# A nanobody against methylmalonyl-CoA epimerase

A helix-borne phenylalanine marks this site on methylmalonyl-CoA epimerase from Actinomycetota: every binding loop (CDR) of the starting nanobody touches it.

Target: MNIRRVNHLGIVVHDLDKAMRSFTDNLGLELDHIERYGDELDIAFLPCGETLVELIKPLTDRGFNAHYLRQQGPGIQHVAFEVDDLEAALEELAARGVEPMGDAPMPGAGGTRIAFLDPKAFGGILVELCEQIS

Starting binder: EVQLQESGGGLVQAGGSLRLSCAASGRTSSIIIAGWFRQAPGKEREFVAEIFFFNGMIYYADSVKGRFTISRDNAKNTVYLQMNSLKPEDTAVYYCAAVTLFFVPYDYWGQGTQVTVSS

Predicted starting complex, target first:
Amino acid sequence: MNIRRVNHLGIVVHDLDKAMRSFTDNLGLELDHIERYGDELDIAFLPCGETLVELIKPLTDRGFNAHYLRQQGPGIQHVAFEVDDLEAALEELAARGVEPMGDAPMPGAGGTRIAFLDPKAFGGILVELCEQIS
Amino acid sequence: EVQLQESGGGLVQAGGSLRLSCAASGRTSSIIIAGWFRQAPGKEREFVAEIFFFNGMIYYADSVKGRFTISRDNAKNTVYLQMNSLKPEDTAVYYCAAVTLFFVPYDYWGQGTQVTVSS
């Protein structure tokens, strides 16, 4: 498989507005837009070169992101690498004994298809693969 | 798809214990979180406990901490809820649930098993 770039850092936060101001005021990043993902998340996209800083606010007290906040507090939850062909990448990883976590592929934010990989294969680090569709 | 089937419910006296089981079938390798919820008559379904499959992290509702234990047998594709020191307030239908999609709440649910705690 060919890794094109680091697509984004997924950063889970309690308060989206406060987090956005922290990055815009202190680092001079600019907000591109906010996307609502289903009824589950608000995601702010802050471009930084070829990579996005994605600030993720869970909208409920359930699910993986809400439990991350409860357990770890705000922080960098995952890193996402962009690939050309997600299915081919997953087949290649399966041949190496690296499995996706949960159902994959699945719809991602920002017009992507995504898969999270079992963090045991990365020393406990949560890695996403994404394919840009649009 | 994932199918979940609860067992182990019943009638028990206050102070007693029950162990609930949740057998998973189908695409069980897709499960990333399993949990237990309960619903008393006339009340909203409430969270009880959950276990994260990828790192073993466990979370409990405050009302059951220290009394209930969630655990997992990966070889049997089964999740358990050990309920000790039961109270009449624990009377409810208990549901097993699973998450298979990373950003989505629990998307698979069992049929439920009745737990009745008599005073």

All structures and outcomes here are computed, with nothing measured at the bench. Numbering runs sequentially along each chain, without an antibody scheme, making that phenylalanine F64. Each step alters the best design so far. Substituted residues always belong to the binder, and their contact partners to the target.

## The rim of the site

Problem 1. Binder S30 hydrogen-bonds to target D103, and I32 rests on M101. What does S30→K + I32→L do?

Solution. Predicted affinity hardly moves, and neither is kept. Both new residues touch target G102, perhaps offsetting the lost hydrogen bond.

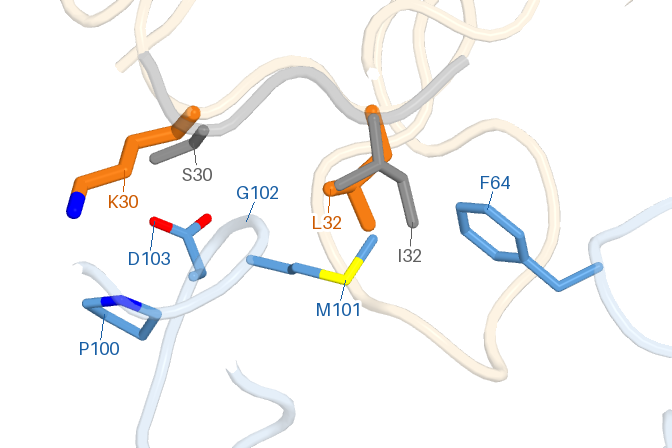
S30→K + I32→L near target M101, G102 and D103, with old side chains gray, new ones orange and target residues blue. Each close-up shows one of several predicted models, with close polar atoms joined by dashes; the text follows the consensus of the predictions, so the two can differ.

Problem 2. Binder M57 lies against target Q71, while I58 has no steady partner. Does M57→S + I58→T help?

Solution. The pair is predicted to be helpful and is kept. S57 hydrogen-bonds to target H67, while binder F47 and E50 gain contact with R62. The smaller serine may allow closer seating, though T58 could contribute indirectly.

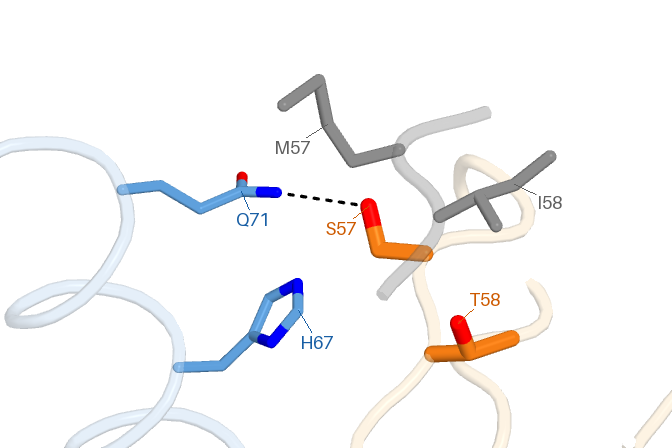
M57→S + I58→T with target H67 and Q71.

Problem 3. Binder R27 forms a salt bridge with target D103, Y59 touches D61 and R70, and P105 meets E40. How does R27→N + Y59→L + P105→N fare?

Solution. Predicted affinity is lower, so all are dropped. The asparagines only graze the target, and L59 retains just R70. Losing the salt bridge plausibly contributes.

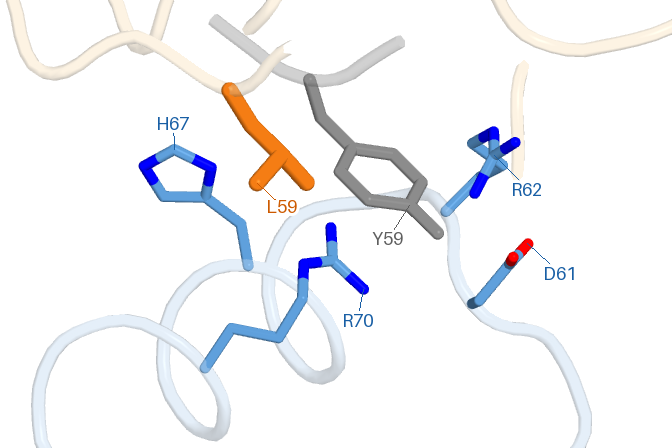
Y59→L near target D61 and R70.

Problem 4. Binder S57 hydrogen-bonds to target H67, and P105 touches E40. What follows from S57→Q + P105→Y?

Solution. This variant is expected to be a weaker binder and is set aside. Q57 keeps the bond and Y105 reaches target R62, but binder E50 loses R62 and G63, suggesting crowding.

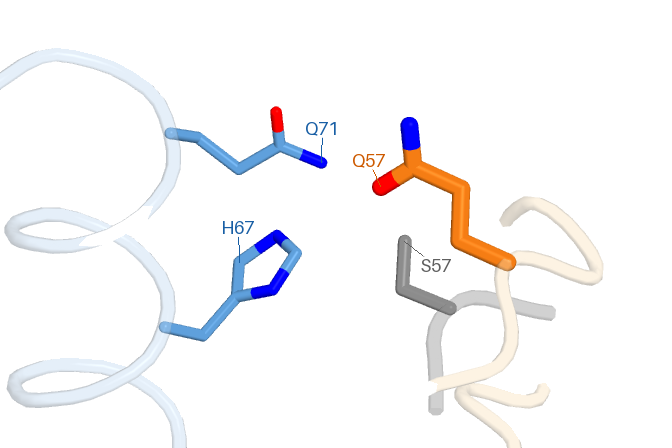
S57→Q beside target H67 and Q71.

Problem 5. Binder P105 sits against the acidic target E40. What does P105→D alone do?

Solution. It is predicted to stabilize the complex and is kept. D105 forms a salt bridge with target R62, which apparently outweighs repulsion from E40.

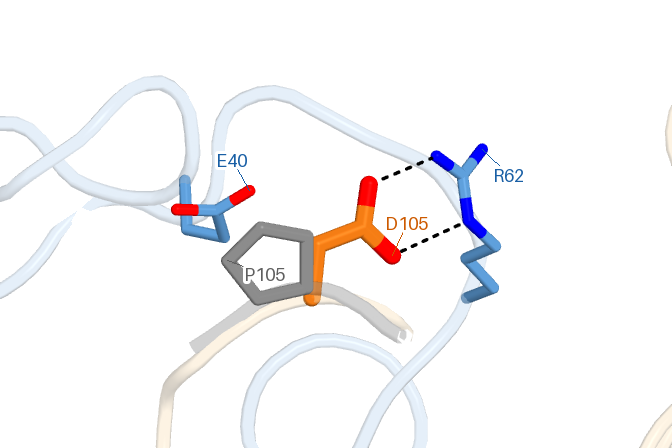
P105→D with target E40 and R62.

## The CDR3 pocket and its surroundings

Problem 6. Neither binder A34 nor V99 steadily touches the target. Does A34→M + V99→Q matter?

Solution. Predicted affinity is higher, and both carry forward. Neither gains a steady partner, so the contacts leave this unexplained.

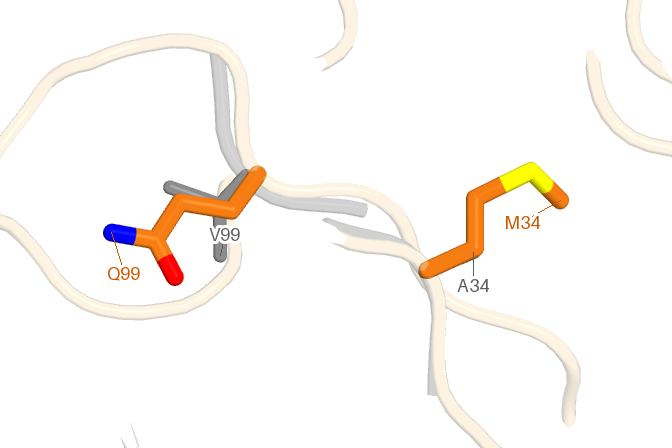
A34→M + V99→Q, with no target residue close enough to draw.

Problem 7. Binder F102 contacts target F64, M101, F116 and L126, while F103 lies among Y37, L41, N65, Q77, H78 and F116. How does F102→L + F103→Y compare?

Solution. It is predicted to be harmless but is not adopted. L102 loses target L126, and Y103 hydrogen-bonds to Q77 and H78. Those bonds may only repay the cost of taking a hydroxyl out of water.

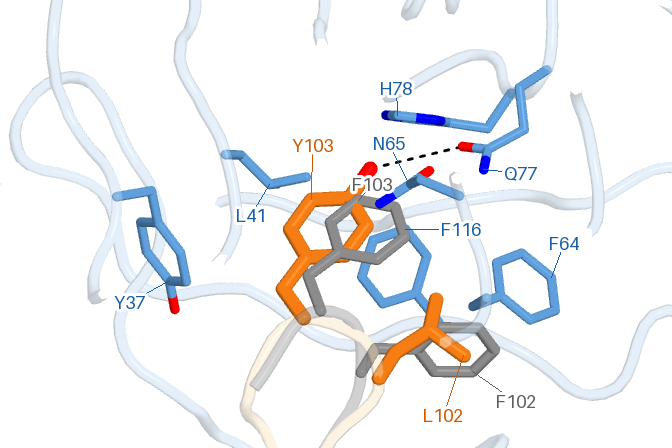
F102→L + F103→Y among target F64, Q77, H78 and F116.

Problem 8. Binder F54 touches target M101, Y59 meets D61 and R70, and L101 meets D103 and M106. What about F54→Y + Y59→K + L101→D?

Solution. Predicted affinity is far lower, and the set is discarded. Y54 adds target P119, and K59 pairs with D61 but sits near the positive R70. Target D103 loses its bonds to binder R27 and S30, possibly because D101 repels it.

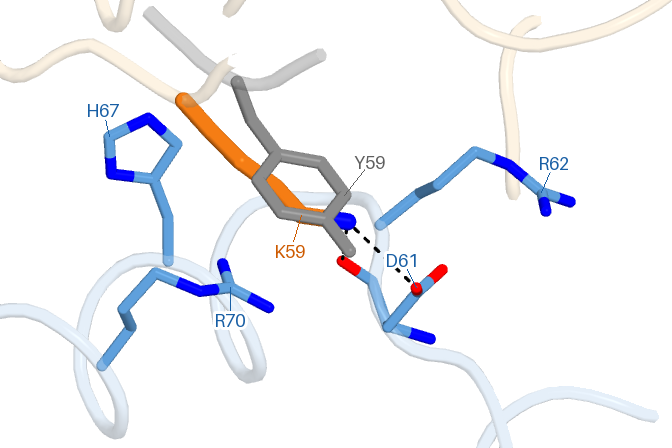
Y59→K near target D61 and R70.

Problem 9. Binder F102 and F103 fill the pocket around target F116. What is the effect of F102→V + F103→E?

Solution. The pair is predicted to destabilize the complex and is dropped. V102 loses target L126, and E103 retains only L41 and F116, oily neighbours that probably suit a carboxylate poorly.

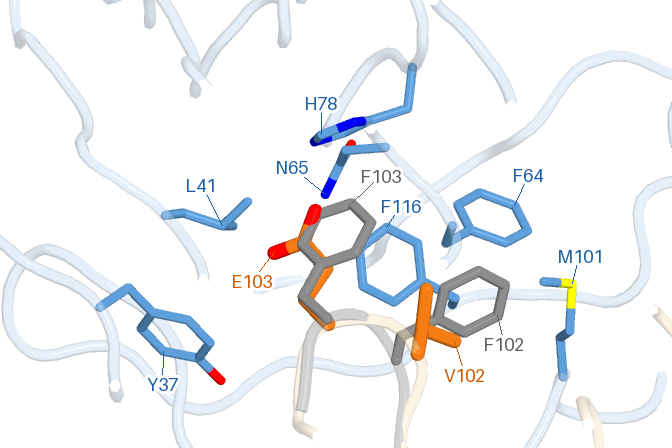
F102→V + F103→E among target L41, F64 and F116.

Problem 10. Binder R27 pairs with target D103, S57 bonds to H67, and F102 reaches L126. Where does R27→K + S57→A + F102→I land?

Solution. It scores about level with the best design so far, which stands. K27 preserves the salt bridge, A57 loses its bond, and I102 keeps target F64, M101 and F116. Position 102 seems not to require a ring.

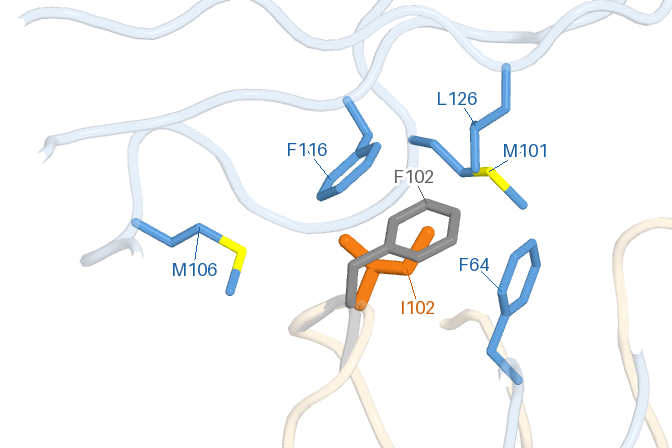
F102→I among target F64, M101, F116 and L126.

Problem 11. Binder F102 has hydrophobic partners, including target M101 and L126, and D105 pairs with R62. What does F102→Y + D105→Y bring?

Solution. A much weaker binder is expected, and neither is kept. Y102 trades target M101 and L126 for hydrogen bonds to N65 and Q77, while Y105 touches R62 without a salt bridge. Either loss could be responsible.

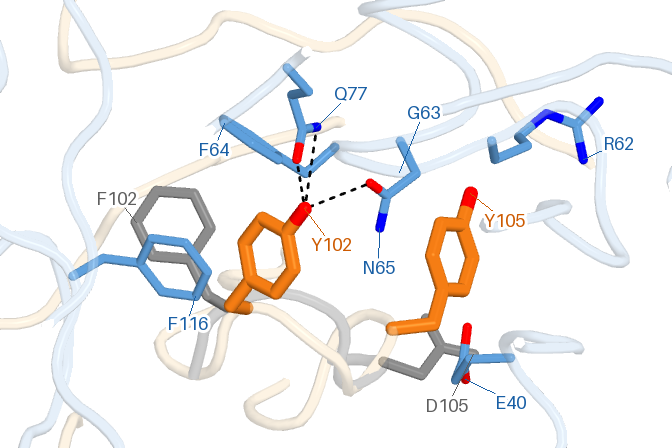
F102→Y + D105→Y with target E40, R62, N65 and Q77.

Problem 12. Binder F52 covers target G63, F64 and H67, and F103 contacts the pocket around L41 and F116. How does F52→R + F103→L fare?

Solution. It scores far below the best design so far and is discarded. R52 retains target F64 and H67, while L103 touches Y37, M106 and I114. Placing a charge against F64 may be costly, but this step cannot separate the substitutions.

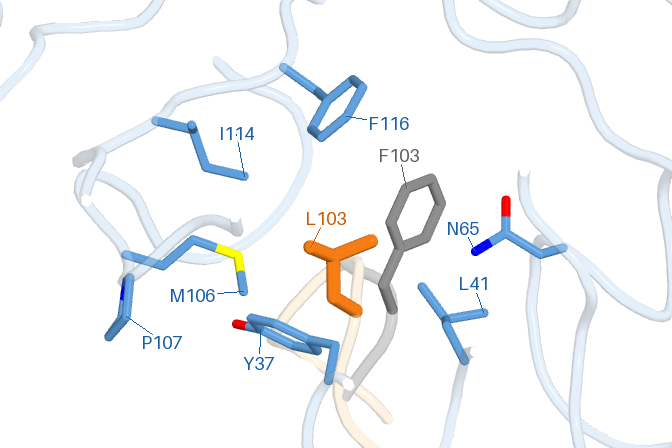
F103→L among target Y37, M106, I114 and F116.

## The helix face and the strands

Problem 13. Binder S30 bonds to target D103, while I33 and F102 both touch F64. What does S30→R + I33→M + F102→I do?

Solution. The result is expected to be a stronger binder and is kept. R30 lies along target G102 and D103, M33 spans G63, F64 and H67, and the I102 backbone bonds to N65. Binder Q99 also bonds to the F64 backbone. Together these suggest a closer fit around the helix.

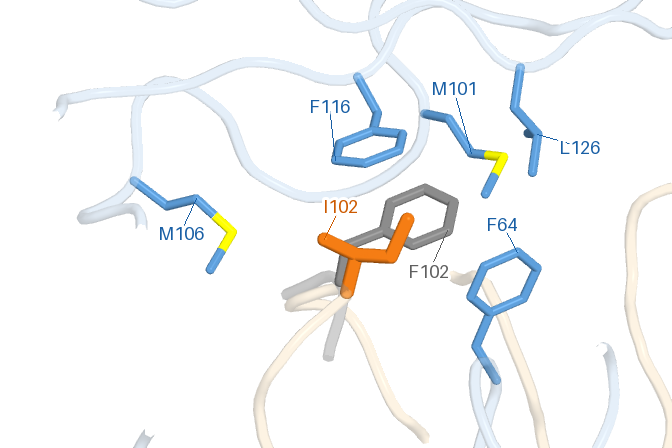
F102→I with target F64, M106 and F116.

Problem 14. Binder Y59 leans on target R70, and F103 now contacts Y37, L41, I114 and F116. What follows from Y59→L + F103→S?

Solution. The pair is predicted to be harmful and is dropped. L59 shifts to target D61 and R62. S103 makes only glancing contact, probably leaving the pocket underfilled.

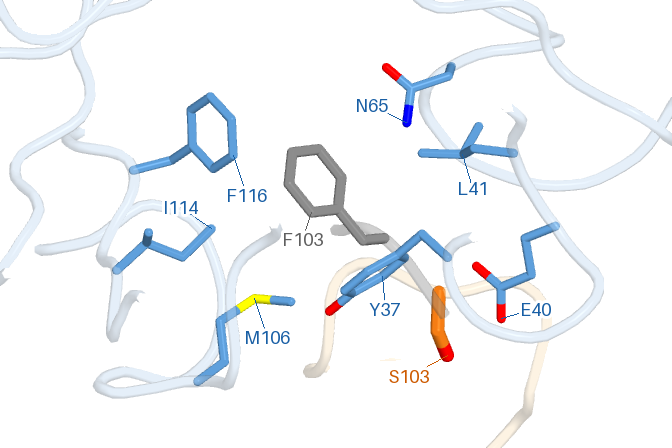
F103→S with target Y37, L41, I114 and F116.

Problem 15. Binder F54 rests on target P119 and K120, and L101 on D103 and M106. Does F54→Y + L101→A change much?

Solution. Predicted affinity is essentially unchanged, and neither is adopted. Y54 keeps the same partners, and A101 still touches target M106. This tolerance suggests that K59 or D101 mattered more than Y54 in step 8.

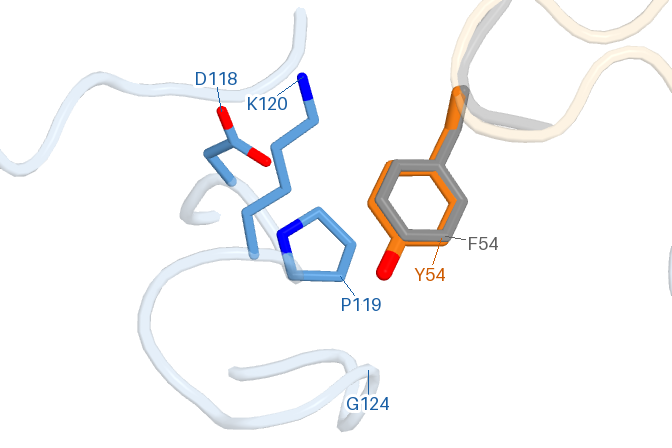
F54→Y beside target P119 and K120.

Problem 16. Binder Q99 bonds to the target F64 backbone, and F103 contacts Y37, L41, I114 and F116. How does Q99→F + F103→I compare?

Solution. It is predicted to destabilize the complex greatly and is discarded. F99 cannot make that bond, I103 exchanges target I114 and F116 for M106, and binder I32 and M33 lose F64. A loosened hold on the helix is one likely cause.

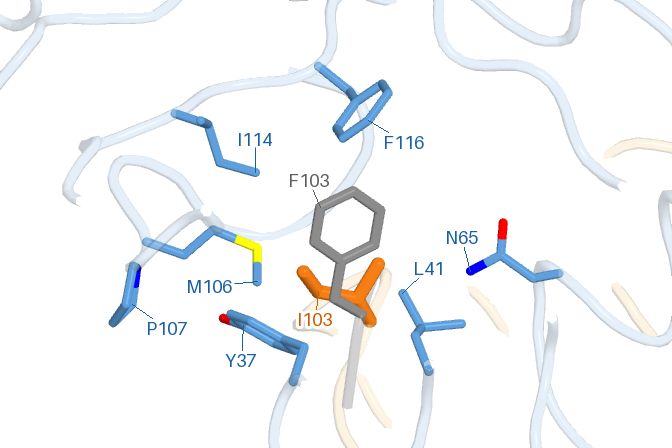
F103→I among target Y37, L41 and M106.

Problem 17. Binder F103 occupies the same pocket, while V104 only brushes target Y37, E40 and M106. What about F103→L + V104→G?

Solution. It scores above the best design so far and is kept. L103 contacts target Y37, L41, M106 and I114, and G104 grazes E40. Glycine's flexibility may help leucine settle. Step 12 also used leucine, but with R52 and without this glycine, so context appears to matter.

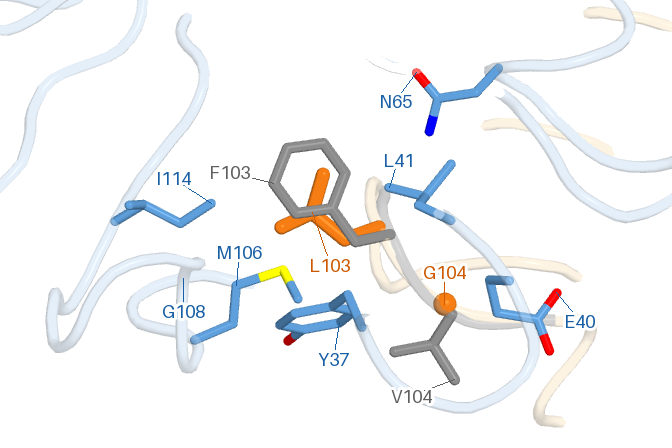
F103→L + V104→G with target Y37, E40, L41, M106 and I114.

## The whole interface

The best design overall carries S30→R + I33→M + A34→M + M57→S + I58→T + V99→Q + F102→I + F103→L + V104→G + P105→D. Its predicted affinity is far higher than the starting design's, and its interface is modelled with confidence.

Final binder: EVQLQESGGGLVQAGGSLRLSCAASGRTSRIIMMGWFRQAPGKEREFVAEIFFFNGSTYYADSVKGRFTISRDNAKNTVYLQMNSLKPEDTAVYYCAAQTLILGDYDYWGQGTQVTVSS

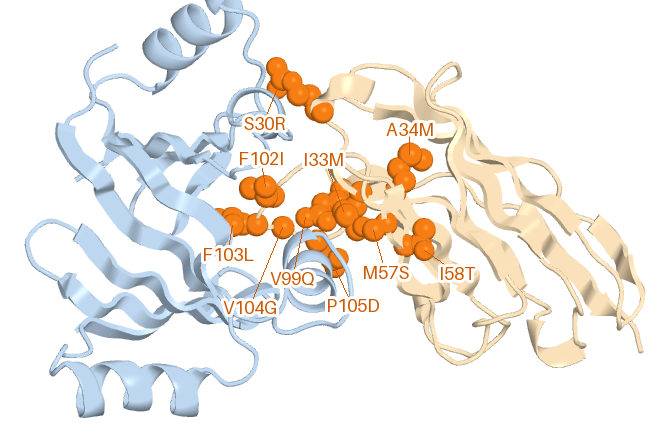
The final complex, with the target pale blue, the binder pale orange and side chains that differ from the start as orange spheres.

The predictions favor a hydrophobic CDR3 tip, with binder I102 against target F64 and F116, and L103, followed by glycine, among Y37, L41, M106 and I114. Around the target helix they favor nonpolar side chains at binder 33 and 52, a hydrogen-bonding glutamine at 99, a small residue at 57 and tyrosine at 59. At the rim they favor complementary charges: binder D105 for target R62, and binder R30 for target D103.

They disfavor designs with a charge at binder 52, 59, 101 or 103, serine at 103, tyrosine at 102 or 105, or F99 together with I103. These warnings all come from combined substitutions, so each residue's share remains uncertain.